Target sequence, a bacterial DUF1795 domain-containing protein: MSKSYEGDGLQFQYPTSWTLEREENENGWGITIQSPGTAFVLIVCDQDMPDSEELADATLQALKNDYPGLEFDPVIEDLCGQPSVGHNIQFFSLDLGNSCKTRCVYSQEGTILILSQVSDLEIEKYGPAMQALSSSLKIDDE

Starting binder sequence, a nanobody (VHH): QVQLVESGGGLVQAEGSLRLSCLVSGDTFSKSPLGWYRQAPGKQREFVARITSRGSIKYADSVRGRFTISKDNSKKTLYLQMGSLQPEDTAVYYCRLVYRASYWGQGTQVTVSS

Predicted starting complex, target first:
Amino acid sequence: MSKSYEGDGLQFQYPTSWTLEREENENGWGITIQSPGTAFVLIVCDQDMPDSEELADATLQALKNDYPGLEFDPVIEDLCGQPSVGHNIQFFSLDLGNSCKTRCVYSQEGTILILSQVSDLEIEKYGPAMQALSSSLKIDDE
Amino acid sequence: QVQLVESGGGLVQAEGSLRLSCLVSGDTFSKSPLGWYRQAPGKQREFVARITSRGSIKYADSVRGRFTISKDNSKKTLYLQMGSLQPEDTAVYYCRLVYRASYWGQGTQVTVSS
Repeated sequence: MSKSYEGDGLQFQYPTSWTLEREENENGWGITIQSPGTAFVLIVCDQDMPDSEELADATLQALKNDYPGLEFDPVIEDLCGQPSVGHNIQFFSLDLGNSCKTRCVYSQEGTILILSQVSDLEIEKYGPAMQALSSSLKIDDE
Repeated sequence: QVQLVESGGGLVQAEGSLRLSCLVSGDTFSKSPLGWYRQAPGKQREFVARITSRGSIKYADSVRGRFTISKDNSKKTLYLQMGSLQPEDTAVYYCRLVYRASYWGQGTQVTVSS
């Protein structure tokens, strides 16, 4: 069972059992879609309009500061009808492995970061829903 | 392909004013975030001002209160009104449009003499 989000120039679907919270700050806004477990998706608009590579690299550096031993691979793939750049990231927190994906794209209001994360123990449980959300994501282009 | 052409630069005395213009080709102007940046010799390009497609405006602290960004969708033109100019404002000024990629103009030189 899924819900639809429409706002901020975005459209996507997410499970009814997940919660969505939106926050604003001085540089834009962020939306967190949280599962009942460790899986979540974060969508952030940076209205300072960094290049997509710059935003992806800044995000990676922030994670490195928190998890110095993390491993990563750069990724380029299509998302929301445009090229995206980002990383596939693996790190440990409290002896538990985590998989994190970052993808950056452009929008009419700024540069968008899409970050999805789940513990390795829960990938099979929540992975399909995270993928479905990402596949449903649209950014206004009118 | 999107093309951006800046104009309005030149030599001006300190405390003077200039108005920069950036004419944009194509149909993406009204739906794209736009910005002004500048680069002094030997320095990194720096942010000056931006306006999102829905009209949200931000300025760098160094120009707040002296510069005004605006746009005219019918003319597909981005403007930067620069007042109270100082020698530190001397730079090449670039306009930028973001639509699935960054597009930059060729730049226009602004020189402020003391």

The site is largely made of loops and is rich in acidic residues. It includes target residues Q47 to D51, Y106 to G110, G81 and Q82, and the C-terminal D140 to E142. Numbering is sequential along each chain and does not follow an antibody scheme. All structures and changes in binding described here are computed, and none is measured experimentally. Each candidate carries one swap in the binder and is compared with the running best, initially the starting nanobody.

## Candidate 1: Y99R

Binder Y99, in CDR3, only grazes target D141. Swapping it for arginine is predicted to destabilize the complex. No reliable pose emerges, so contacts cannot explain the result, but a nearby carboxylate seems insufficient to favor a positive charge here.

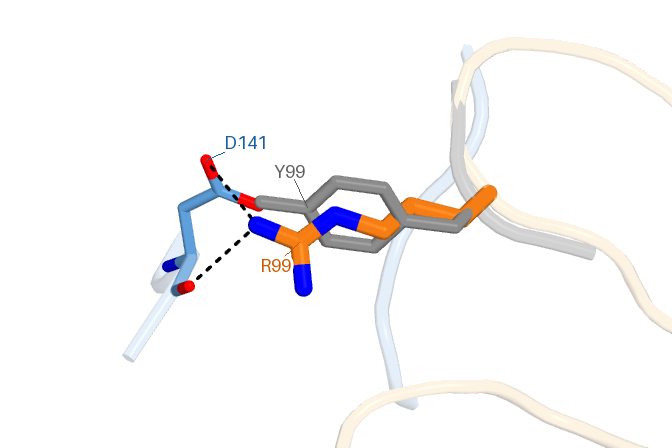
Y99R beside target D141, with the old side chain in gray, the new one in orange and the target in blue. The close-ups each come from a single predicted structure, whose polar contacts are dashed; the text follows the consensus of the predictions, so the two can differ.

## Candidate 2: Y99L

The same tyrosine, at the edge of target D141, becomes leucine. This candidate is predicted to bind far worse, and its placement is uncertain. Since neither a charged nor an aliphatic replacement serves, the phenol ring may matter more than its slight contact suggests, perhaps by shaping CDR3.

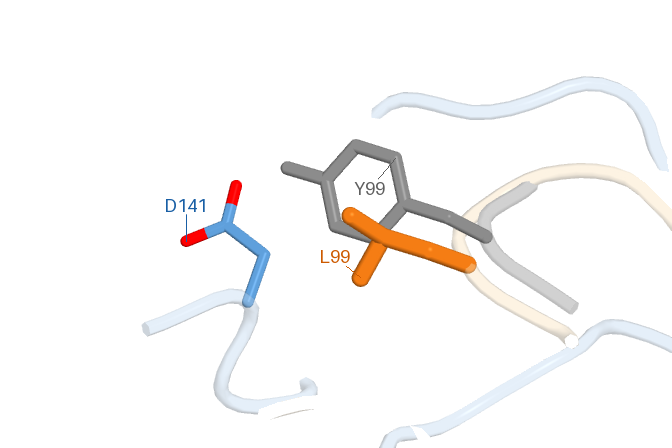
Y99L shown with target D141.

## Candidate 3: P33L

Leucine replaces binder P33, a CDR1 residue resting against target M49 and Q108. The swap is expected to hurt. There is no dependable pose to inspect, though the compact proline ring may fit this space better than a larger side chain.

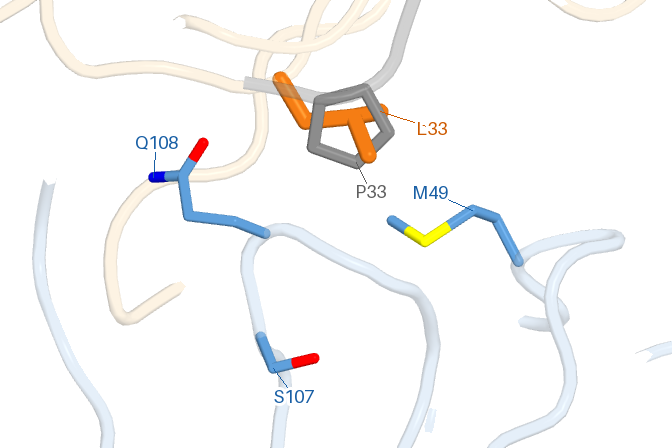
P33L among target M49, S107 and Q108.

## Candidate 4: R50K

Binder R50, in CDR2, hydrogen-bonds to the backbone of target Q47 and lies against Q47 and M49. With lysine in its place, the candidate underperforms badly in silico and has no well-defined pose. Both residues are positive, so the reach and flat, hydrogen-bonding guanidinium group of arginine probably matter beyond charge.

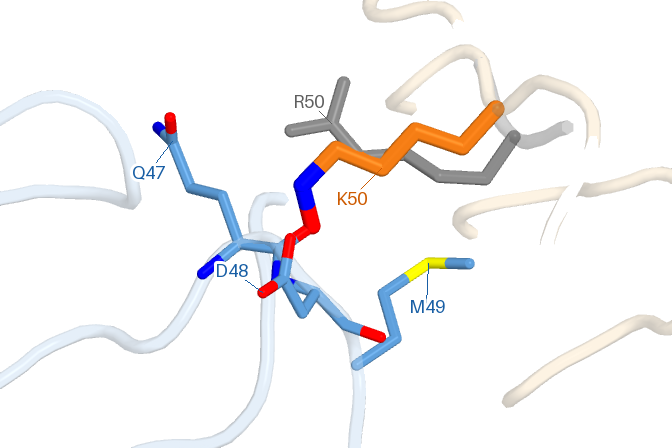
R50K near target Q47, D48 and M49.

## Candidate 5: K58G

Glycine replaces binder K58, a CDR2 residue that hydrogen-bonds to target N27 and forms a salt bridge with D48. The swap is predicted to stabilize the complex, and this candidate becomes the running best.

G58 makes no persistent target contact, but binder R50 gains a salt bridge with target D48, and binder S56 gains a hydrogen bond to target Q47. The lysine may have competed with R50 for the same carboxylate, although added backbone freedom could also contribute.

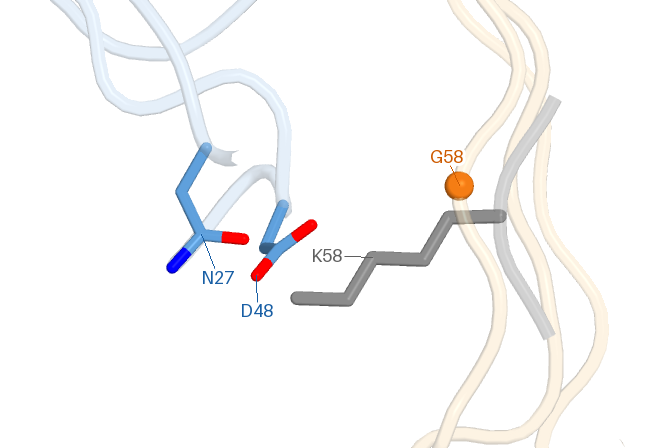
K58G with target N27 and D48.

## Candidate 6: S53L

Binder S53, in CDR2, sits against target Q108, and their backbones share a hydrogen bond. Leucine here is expected to hurt severely. The pose is unresolved, but such closely paired backbones plausibly leave too little room for a bulky, branched side chain.

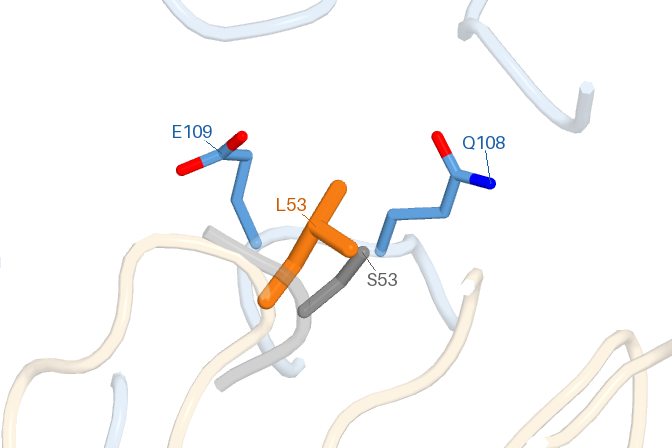
S53L next to target Q108 and E109.

## Candidate 7: R100W

Tryptophan replaces binder R100 in CDR3, which hydrogen-bonds to the backbone of target G81 and forms a salt bridge with D141. The candidate is predicted to bind much worse and cannot be placed reliably. A likely cause is that the neutral indole cannot supply the charge pairing with D141.

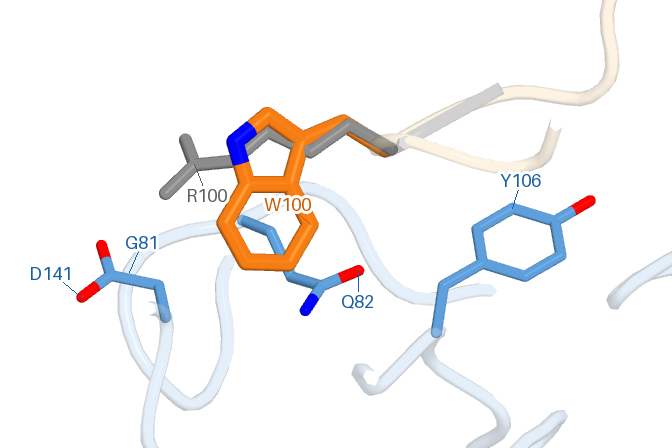
R100W among target G81, Q82, Y106 and D141.

## Candidate 8: A101G

Binder A101, a CDR3 residue that just brushes target Y106, becomes glycine. The candidate outperforms the running best in silico, so A101G is carried forward with K58G. G101 touches Y106 just as lightly, leaving the gain unexplained by contacts. Glycine may let the loop settle into a more favorable shape.

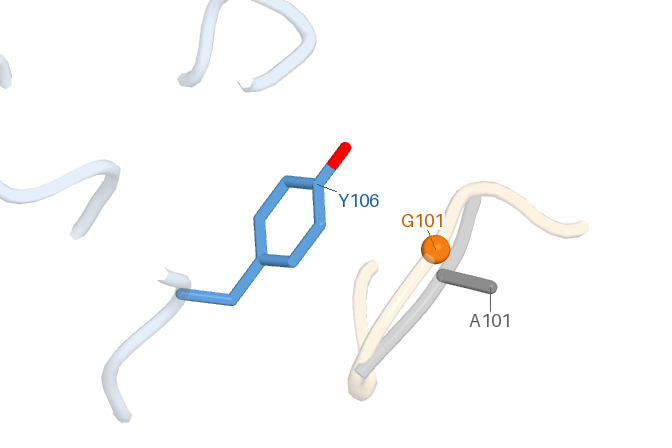
A101G beside target Y106.

## Candidate 9: S102E

Binder S102, in CDR3, hydrogen-bonds to target D51. A swap to glutamate is predicted to destabilize the complex greatly. No trustworthy pose results, but exchanging a hydroxyl donor for a carboxylate would probably remove the bond and repel D51.

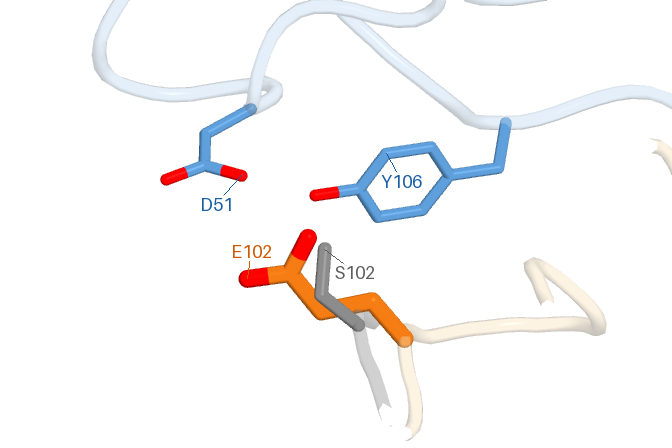
S102E with target D51 and Y106.

## Candidate 10: R96E

Glutamate reverses the charge of binder R96, a CDR3 residue that lies against target M49, hydrogen-bonds to its backbone and forms a salt bridge with D51. The candidate underperforms by a wide margin in silico. Its binding geometry is uncertain, though the loss of these interactions and repulsion from the acidic loop are plausible causes.

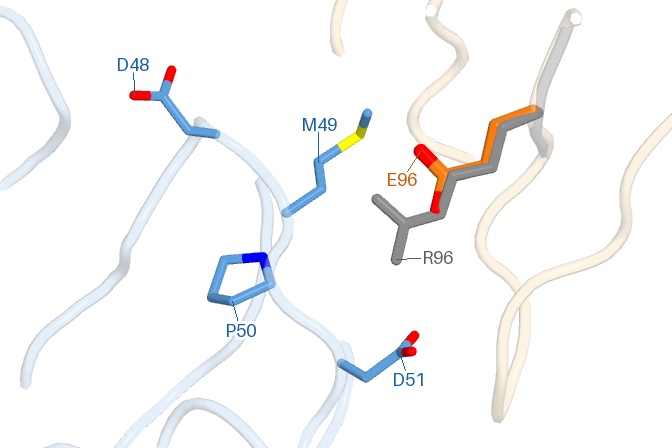
R96E laid onto the earlier design's pose, with target D48, M49, P50 and D51.

## Candidate 11: S53A

Alanine replaces binder S53, which contacts target Q108 through packing and a backbone hydrogen bond. The swap is expected to help, and it joins K58G and A101G in the running best.

A53 keeps both interactions, so the contacts do not account for the gain. Together with the leucine result, this suggests that the position needs a small side chain and can do without the hydroxyl.

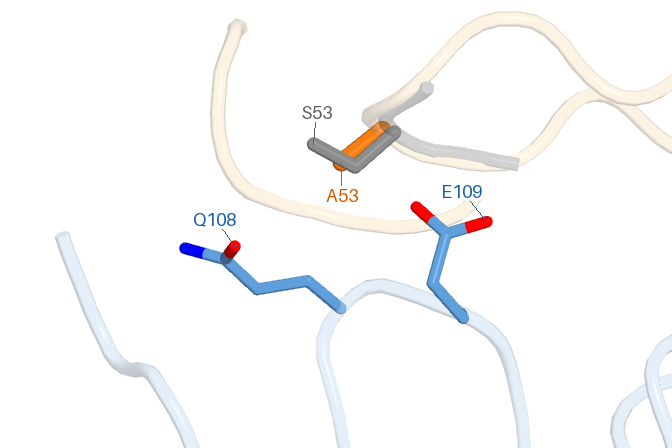
S53A alongside target Q108 and E109.

## Candidate 12: R96A

Binder R96, the partner of target M49 and D51, is cut back to alanine. This candidate is predicted to bind far worse and yields no convincing pose. Alanine adds no negative charge, so losing the arginine's own interactions probably underlies much of the penalty for both swaps at this position.

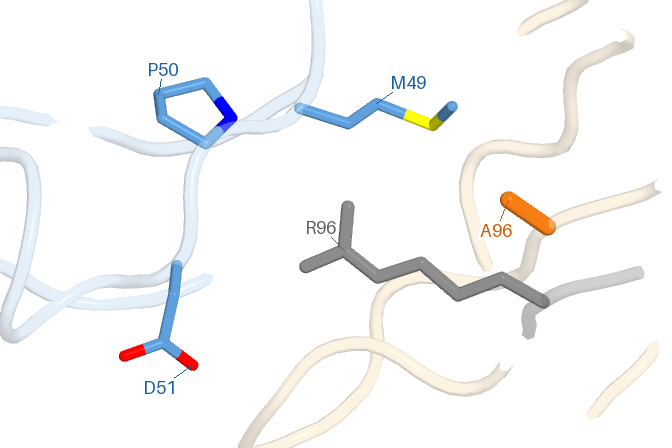
R96A near target M49, P50 and D51.

## Candidate 13: P33W

Binder P33, still nestled against target M49 and Q108, becomes tryptophan. The candidate underperforms in silico.

W33 hydrogen-bonds to the backbone of target Q47 and rests on D48 and M49. Binder K31 gains a backbone hydrogen bond to target Q108, while binder R50 loses its packing against target M49. Binder Y99 trades the hydrogen bond and packing it now has with target D141 for a bond to that residue's backbone and contact with Q108. The large ring appears to rearrange its neighbors at a net cost, consistent with leucine also being disfavored.

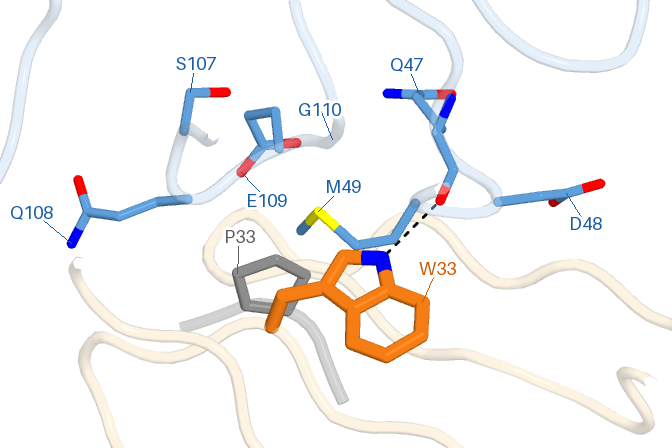
P33W surrounded by target Q47 to M49 and S107 to G110.

## Candidate 14: S102M

Methionine replaces binder S102, the hydrogen-bond partner of target D51. The swap is expected to hurt substantially. M102 leans on target D51 and Y106 without that bond, while binder Y99 loses its hold on target D141 and binder R100 its packing against target Q82. Methionine and glutamate are both longer than serine and lack its hydroxyl, which suggests a need for a small donor.

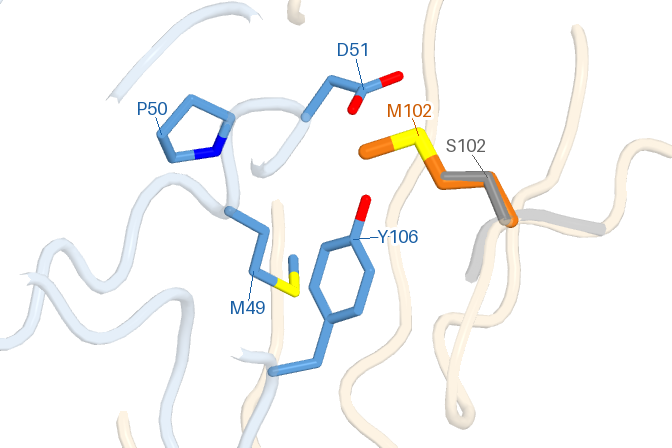
S102M with target M49, P50, D51 and Y106.

## Candidate 15: R100Y

In the running best, binder R100 bonds to the backbone of target G81, lies along Q82 and pairs with D141. Tyrosine here is predicted to destabilize the complex sharply.

Y100 rests against target Q82 and Y106 but makes neither polar interaction, and binder Y99 loses its hydrogen bond and packing with target D141. As with tryptophan, an aromatic ring seems a poor substitute for the charge and hydrogen bonding of arginine.

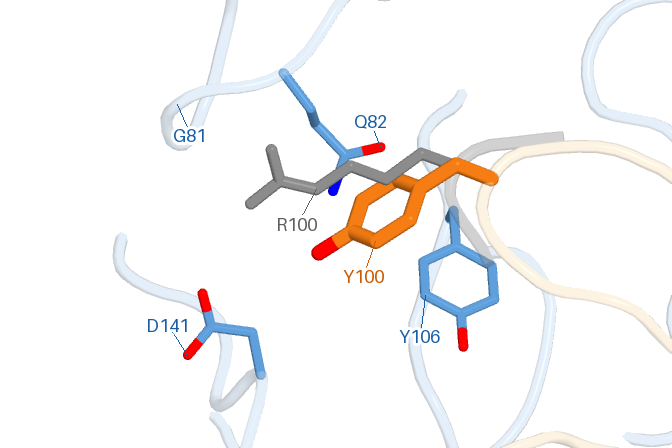
R100Y beside target G81, Q82, Y106 and D141.

## Final design

The overall best is candidate 11, which carries K58G, A101G and S53A. It is predicted to bind far better than the starting nanobody, and its interface is modelled with confidence.

Final sequence: QVQLVESGGGLVQAEGSLRLSCLVSGDTFSKSPLGWYRQAPGKQREFVARITARGSIGYADSVRGRFTISKDNSKKTLYLQMGSLQPEDTAVYYCRLVYRGSYWGQGTQVTVSS

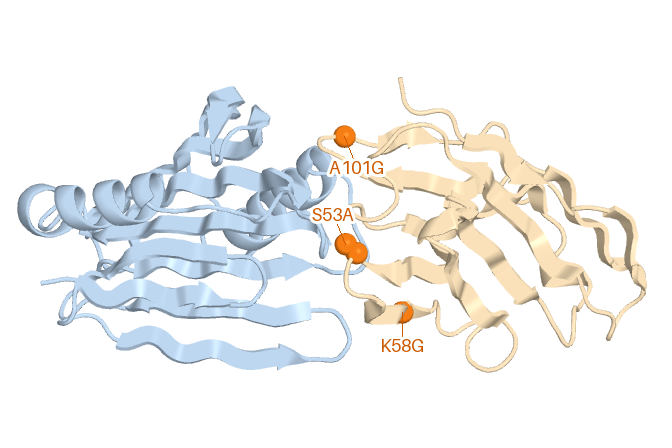
The whole final complex, with the target in pale blue, the binder in pale orange and the side chains that differ from the start as orange spheres.

## What this target wants from a binder

The predictions favor arginines that pair with a target carboxylate while also bonding to the target backbone. Binder R50 does this with target D48 and Q47, R96 with D51 and M49, and R100 with D141 and G81. Every replacement tried at these positions is expected to hurt greatly, even lysine at 50. Binder T52 and R54 also engage target E109, but their importance is untested.

Around these anchors, the predictions favor compact binder residues: proline at 33 against target M49 and Q108, alanine at 53 beside target Q108, and serine at 102 as a donor to target D51. Tyrosine is preferred to arginine or leucine at binder position 99, and glycine is favored at 58 and 101, where it makes little or no contact.

The changes to avoid, by prediction, are added bulk at binder positions 33, 53 and 102, acidic residues facing target D51, and aromatic rings in place of R100. Positive charge is not favored everywhere on this acidic site, as positions 58 and 99 show. Each swap that is expected to help makes a side chain smaller while leaving the anchoring arginines in place.